Scientist: An arginine projects from a helix at this site on Cupin, from unclassified Limnohabitans, and meets acidic side chains on our nanobody binder.

The target is: MSHASQLPDCDHSPTGIDGVTWNIMGQVYTPKQYDDKQFVWHATFPEESFVPPHTHPEQDEYLSPLNGSVEVVIEGVRTIVRTGEIGYLPKGIPHAFYNNSGKVVQAIFWAEPAGELPALYRRIHNIANPRKVTEISPEFGVVFEQPISSAR

The starting binder is: QVQLQESGGGLEQPGGSLRLSCATSGVGLRPGGMGWYRQAPGKQRELVATFYSSGATDYADFVEGRFTISRDNAKNTVYLQMNGLRPEDTAVYYCHADFGDVESYRILEYWGQGTQVTVSS

The two are predicted to dock like this:
């Protein structure tokens, strides 16, 4: 089976546009193409990677696993997105991700429009503290649900 | 329900050592970060050290290489090895944890009850 034709103006660098690779709380994001209309990135999810519920008020987001599968939760409803499938994450709707596949999963993500996502990833690169990420993210149009605190 | 179980506090001499441990009980949780904060009388609670699920660690500047945080992945337990203790380390040390709940997909924050560390002057 032949591959689909290559898209024009794609970045073929193994490390991303301008040699950029971002460490996003232990996940590896590599930008592949962006302008104001869309942002495309490759993501590597280690085993048990978990992205808590968040919302992109201004962007539709999509993912397609290159291997394995990713559990996606959209407005509380779980689904599995498998290799070769496309998951759709509508703007304004909370979603979360979990790599429960038992292996490292690689996926292509894209968002329309790009918005401030590239700037967000640049800003939170190498920030290990998820609370700091959730504090910063609203400035870039990504809103995480607040943690639930419990008394003993 | 999830609980954080702290142990290892106590009284020590300047230059001495203590090892704090914090274990979690609970199901369906994914560790996001576990560590310690401390609070001396009349002061705000401040970060001491945190171990994140990524393997990264954070230490407060005042630690100055004297404390080491580590995690036993199999037990969801973190340890704080405290060496070179000083009187200014006297405080209540609180275990703190952020967990991803695989059932609700929410981040759950937990605090321990605190363990007293006292370093004599």
């Amino acid at each position: 089976m032949s591959h689909a034709s290559q898209l024009p103006d794609c970045d073929h660098s193994p490390t991303g546009i301008d040699g950029v690779t971002w460490n996003i709380m232990g996940q590896v994001y590599t930008p592949k193409q962006y302008d104001d209309k869309q942002f495309v990135w490759h993501a590597t999810f280690p085993e048990e990677s978990f992205v808590p519920p968040h919302t992109h008020p201004e962007q539709d987001e999509y993912l397609s696993p290159l291997n394995g599968s990713v559990e996606v939760v959209i407005e509380g409803v779980r689904t599995i997105v498998r290799t070769g499938e496309i998951g759709y994450l509508p703007k304004g709707i909370p979603h979360a991700f979990y790599n429960n596949s038992g292996k490292v999963v690689q996926a292509i993500f894209w968002a329309e429009p790009a918005g401030e996502l590239p700037a967000l990833y640049r800003r939170i690169h190498n920030i290990a503290n998820p609370r700091k990420v959730t504090e910063i993210s609203p400035e870039f149009g990504v809103v995480f649900e607040q943690p639930i605190s419990s008394a003993r | 329900q999830v609980q954080l179980q702290e142990s290892g506090g106590g009284l020590e001499q300047p230059g001495g050592s203590l090892r704090l441990s914090c274990a979690t009980s609970g199901v369906g949780l994914r560790p996001g970060g576990m560590g310690w904060y401390r609070q001396a009388p009349g002061k705000q609670r401040e970060l001491v050290a945190t171990f994140y699920s990524s393997g990264a660690t954070d230490y407060a500047d005042f630690v100055e290489g004297r404390f080491t945080i580590s995690r036993d992945n199999a037990k969801n337990t973190v340890y704080l090895q405290m060496n070179g203790l000083r009187p200014e380390d006297t405080a209540v040390y609180y275990c703190h944890a952020d967990f991803g709940d695989v059932e609700s997909y929410r981040i759950l924050e937990y605090w321990g009850q605190g363990t007293q560390v006292t370093v004599s002057s």

Numbering runs sequentially along each chain. How do they fit together?

Colleague: Every structure and binding outcome here is computed, not measured. That arginine is the target's R131, salt-bridged to D98 and E109 in the binder's CDR3. This loop also covers target F50 and Y98 and runs alongside target residues 145 to 150. In CDR1, R30 pairs with target E48, while Y52 in CDR2 rests on target A128, N129 and P130.

Scientist: Would V102I+L108Y tighten or loosen the grip on the target?

Colleague: Tighten it, the predictions say. In CDR3, Y108 lies against target I148 as the leucine does. Position 102 loses its backbone hydrogen bond to target R78, and binder R106 loses one to target Q146, so the contacts don't explain the gain. This becomes the parent sequence, on which the next step builds.

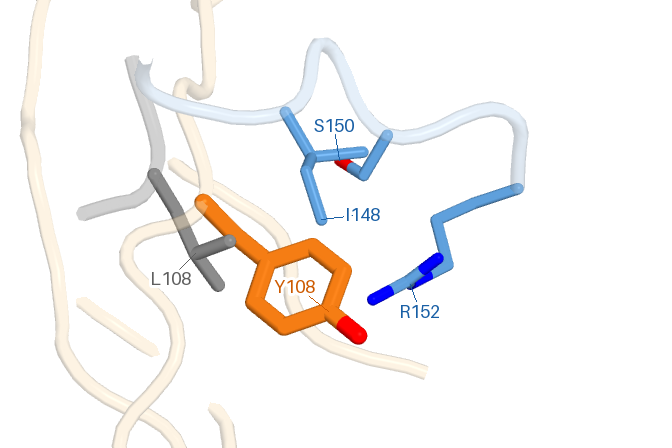
L108Y is shown with the old side chain gray, the new one orange, and target I148, S150 and R152 blue. Throughout, dashed lines are the polar contacts of just the one model drawn; the text counts only contacts that most of the models share.

Scientist: Would G32E+D58E strengthen the grip?

Colleague: Yes, it strengthens predicted binding, and both mutations stay. E32 in CDR1 grazes target F50, where glycine has no steady contact. In CDR2, D58 only brushes target N129, but the longer glutamate reaches a salt bridge with target K132. Either mutation could be responsible.

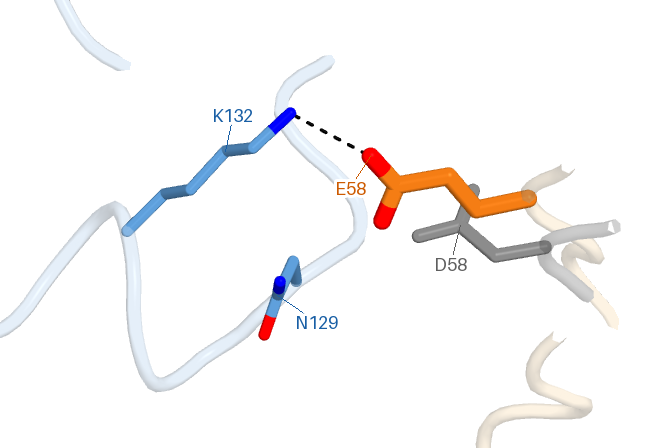
D58E appears with target N129 and K132.

Scientist: Is S54L+S104Y an upgrade over the parent sequence?

Colleague: No, it's a predicted downgrade, so the parent stands. S54 in CDR2 skims target M25 and G26, and leucine settles against G26. Position 104 in CDR3 finds no steady partner either way. Binder R30 stops leaning on target Y98, though that may not be the cause.

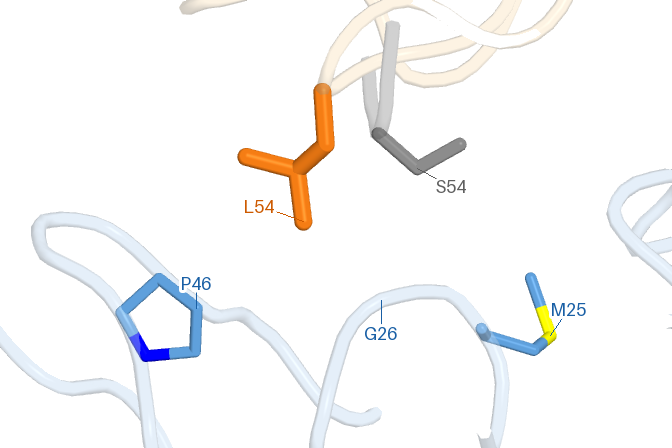
S54L appears with target M25, G26 and P46.

Scientist: Judge the Y52W+Y110W variant: does binding drop?

Colleague: Yes, it drops in the model, and neither is kept. W52 covers the same target residues as tyrosine but loses the hydrogen bond to N129, and binder R30 again slips off target Y98. In CDR3, W110 adds target R152 to the existing S150 contact. More aromatic surface apparently isn't enough.

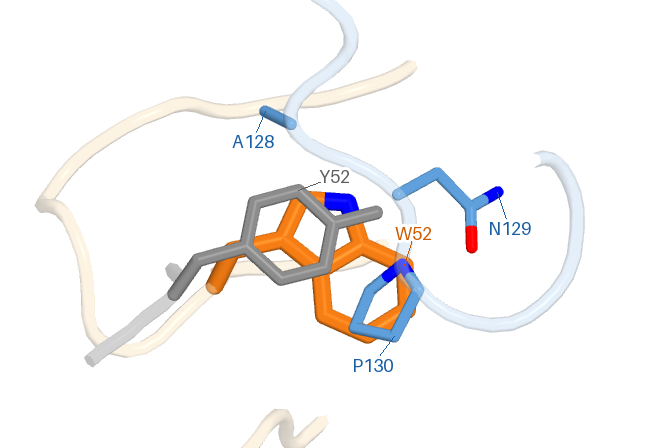
Y52W appears with target A128, N129 and P130.

Scientist: Does S54N+Y108P strengthen the binder's hold?

Colleague: No, computed binding gets far weaker, so both are discarded. No reliable arrangement emerges from which to read contacts. Proline may distort the stretch where binder I107 and E109 pair with the target's backbone, besides removing the tyrosine against target I148, but S54N could contribute too.

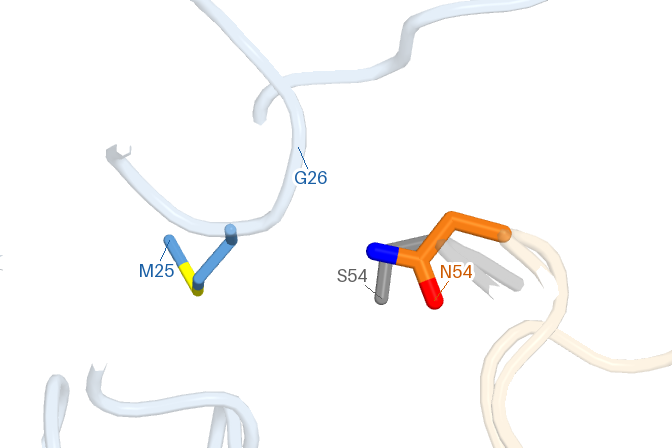
S54N is laid onto the earlier design's pose, with target M25 and G26.

Scientist: Is D98E+S104V something I'd regret ordering?

Colleague: Probably; predicted binding gets far worse, and the parent stays. Again the binder can't be placed with confidence. Since S104 has no steady contact to lose, I suspect D98E: it keeps the charge, but its extra length may not suit the bridge to target R131.

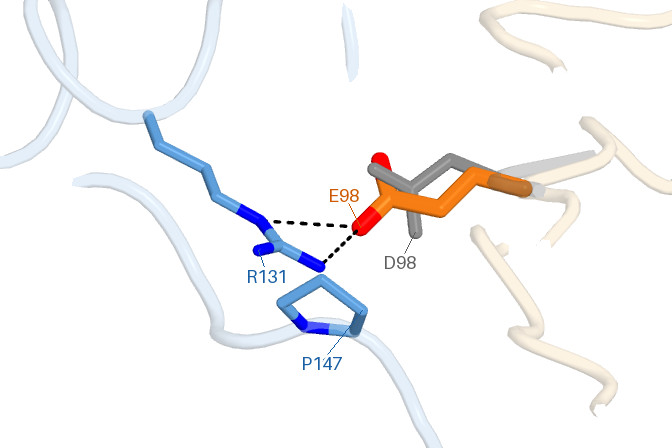
D98E appears with target R131 and P147.

Scientist: Would D98W+Y105H tighten or loosen the grip?

Colleague: Loosen it greatly, by prediction, so neither carries forward. W98 trades the R131 salt bridge for contact with target M25, A128 and P130. Binder Y105 lies against target F50, V73, R78 and Y98 and hydrogen-bonds to E71, whereas the smaller histidine meets only P53 and V73. The whole binder shifts, and its R30 loses contacts too, so blame is hard to divide.

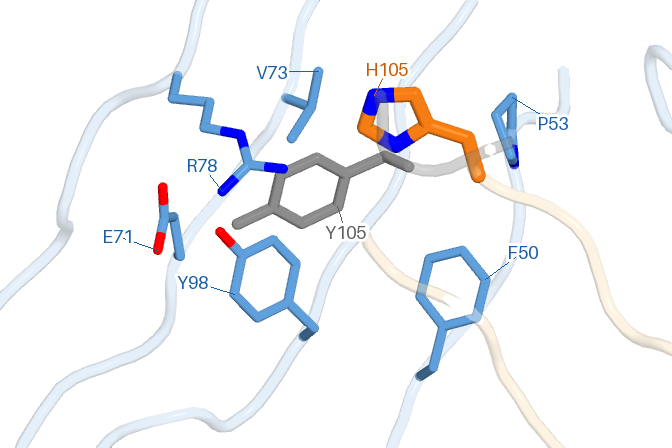
Y105H appears with target F50, P53, E71, V73, R78 and Y98.

Scientist: Would S54A+E109D strengthen the grip?

Colleague: No, it sharply weakens the modelled grip and is set aside. A54 skims the target as serine does. D109 retains the bridge to target R131 and hydrogen bonds to I148, S149 and S150. A shorter acid might strain that network, but the contacts don't explain the loss.

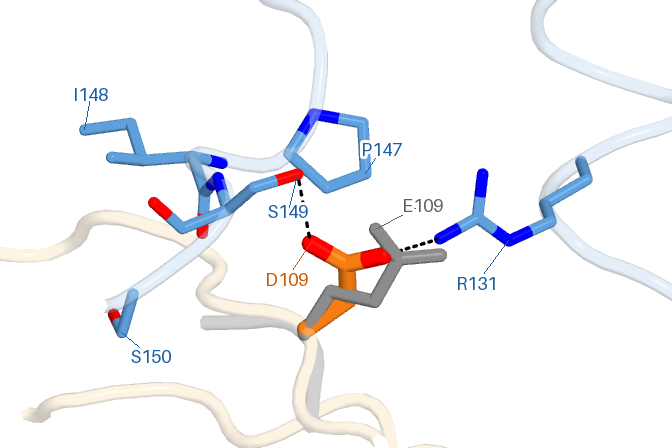
E109D appears with target R131, P147, I148, S149 and S150.

Scientist: Is D98A alone an upgrade?

Colleague: No, it's a large predicted downgrade, so D98 stays. Alanine loses the salt bridge to target R131 and finds no other partner. This step isolates the position, suggesting that the charge pair matters greatly even with binder E109 serving the same arginine.

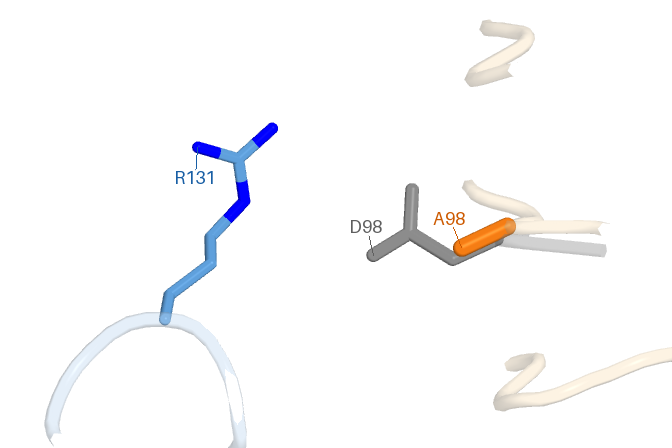
D98A appears with target R131.

Scientist: Judge G100L+E103S: does binding drop?

Colleague: No, computed binding climbs, and both CDR3 mutations join the parent sequence. Leucine presses against target F50, which glycine hardly reaches. S103 makes a backbone hydrogen bond to target R78, which glutamate only brushes. Burying the aromatic ring or seating the backbone better could each help. Binder R30 loses its packing against target Y98 here too, so that loss seems tolerable.

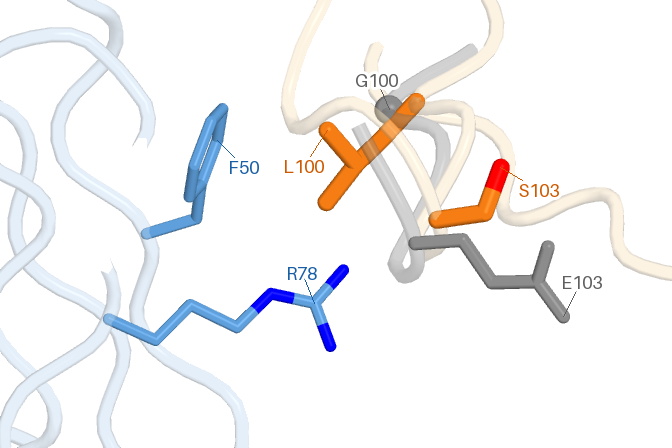
G100L+E103S appears with target F50 and R78.

Scientist: Does D98G+Y110R strengthen the hold?

Colleague: No, binding is expected to get far weaker, so the parent stands. Glycine gives up the bridge to target R131, echoing D98A. R110 merely grazes target I148 through S150, where tyrosine rests on S150. Neighbouring E109 also loses hydrogen bonds to target S149 and S150, so both mutations may hurt.

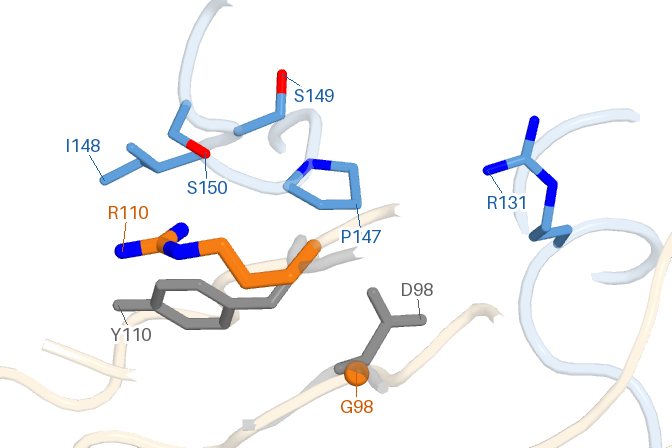
D98G+Y110R appears with target R131, P147, I148, S149 and S150.

Scientist: Would I regret ordering S104N?

Colleague: Not really; predicted binding is about unchanged. Serine now brushes target R78, while asparagine has no steady contact. Binder Y105 gains a hydrogen bond to that arginine without evident benefit, and the parent keeps serine.

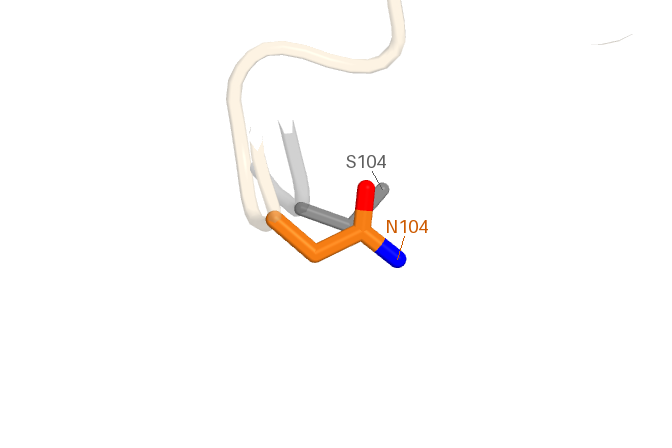
S104N appears with no target residue close enough to draw.

Scientist: Would P31Y tighten or loosen the grip?

Colleague: Tighten it, in the model, so it's kept. Proline has no steady contact, and tyrosine only grazes target F50. However, neighbouring E32 now nestles against target F50 and P130. The benefit may be indirect, with proline's replacement letting CDR1 settle closer.

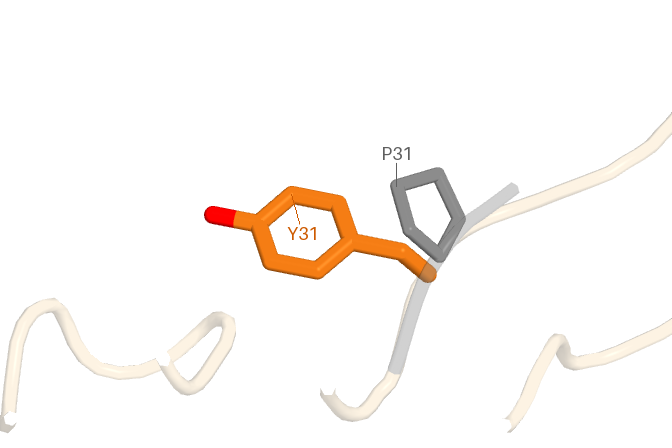
P31Y appears with no target residue near enough to draw.

Scientist: Would E32W+S103E strengthen the grip?

Colleague: No, predicted binding stays roughly where it is, and the parent is unchanged. W32 keeps target F50 and P130 and adds P52, T134 and P147, while E103 loses the backbone hydrogen bond to target R78. A gain and a loss may cancel, or both may be small.

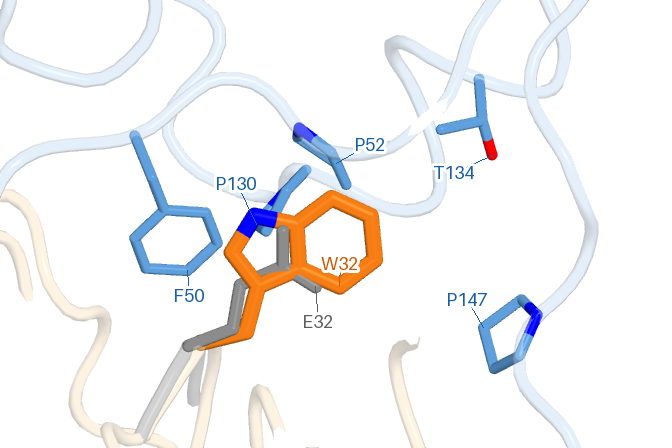
E32W appears with target F50, P52, P130, T134 and P147.

Scientist: Is Y52P+H96Y an upgrade?

Colleague: No, it's a steep computed downgrade and isn't adopted. P52 retains only target A128, losing N129 and P130. In CDR3, Y96 presses on target R131, which histidine just brushes, and binder E109 loses its hydrogen bond to target S149. Removing the CDR2 ring and crowding the arginine are both plausible causes.

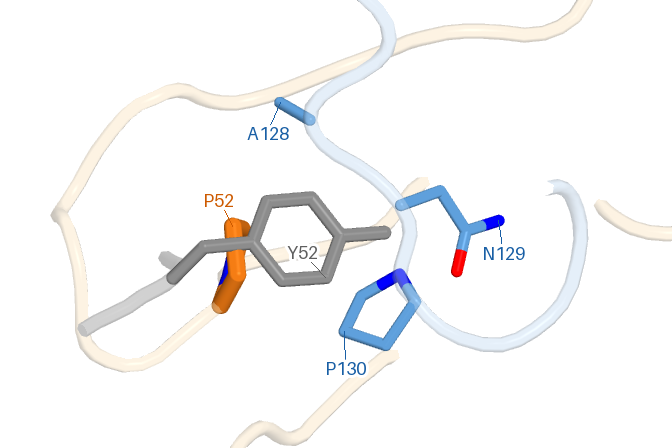
Y52P appears with target A128, N129 and P130.

Scientist: Which design comes out best overall?

Colleague: The one carrying P31Y+G32E+D58E+G100L+V102I+E103S+L108Y, with a confidently modelled interface and far better predicted binding than the start.

Its sequence is: QVQLQESGGGLEQPGGSLRLSCATSGVGLRYEGMGWYRQAPGKQRELVATFYSSGATEYADFVEGRFTISRDNAKNTVYLQMNGLRPEDTAVYYCHADFLDISSYRIYEYWGQGTQVTVSS

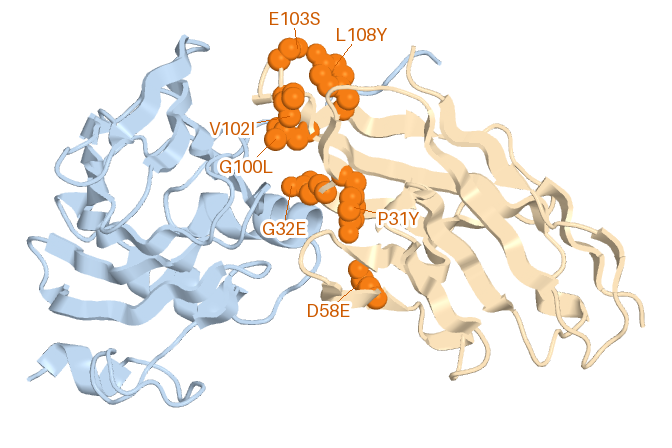
The final complex shows the target pale blue, the binder pale orange, and side chains that differ from the start as orange spheres.

Scientist: So what does this target want from a binder?

Colleague: The predictions favor aspartate at binder position 98 and glutamate at 109, both paired with target R131. The evidence is clearest for D98.

Around target F50, they favor hydrophobic cover from L100 and I107, with E32 close by and tyrosine over proline at 31. They retain Y52 against target A128 through P130, and Y105 against target V73, R78 and Y98.

Binder R30 and R106 supply positive charges for target E48 and E145. Backbone hydrogen bonds link binder 107 and 109 to target I148 and S150, flanked by Y108 and Y110, and binder 102 and 103 to target R78. The bridge from E58 to target K132 isn't among the final contacts, so I'd give it less weight.

The predictions argue against removing the charge at 98. More tentatively, since these mutations come paired, they disfavor changing the acid's length at 98 or 109, shrinking Y105, replacing Y52 or Y110, and putting proline at 108. Extra contact from a bulkier side chain doesn't by itself mean better predicted binding.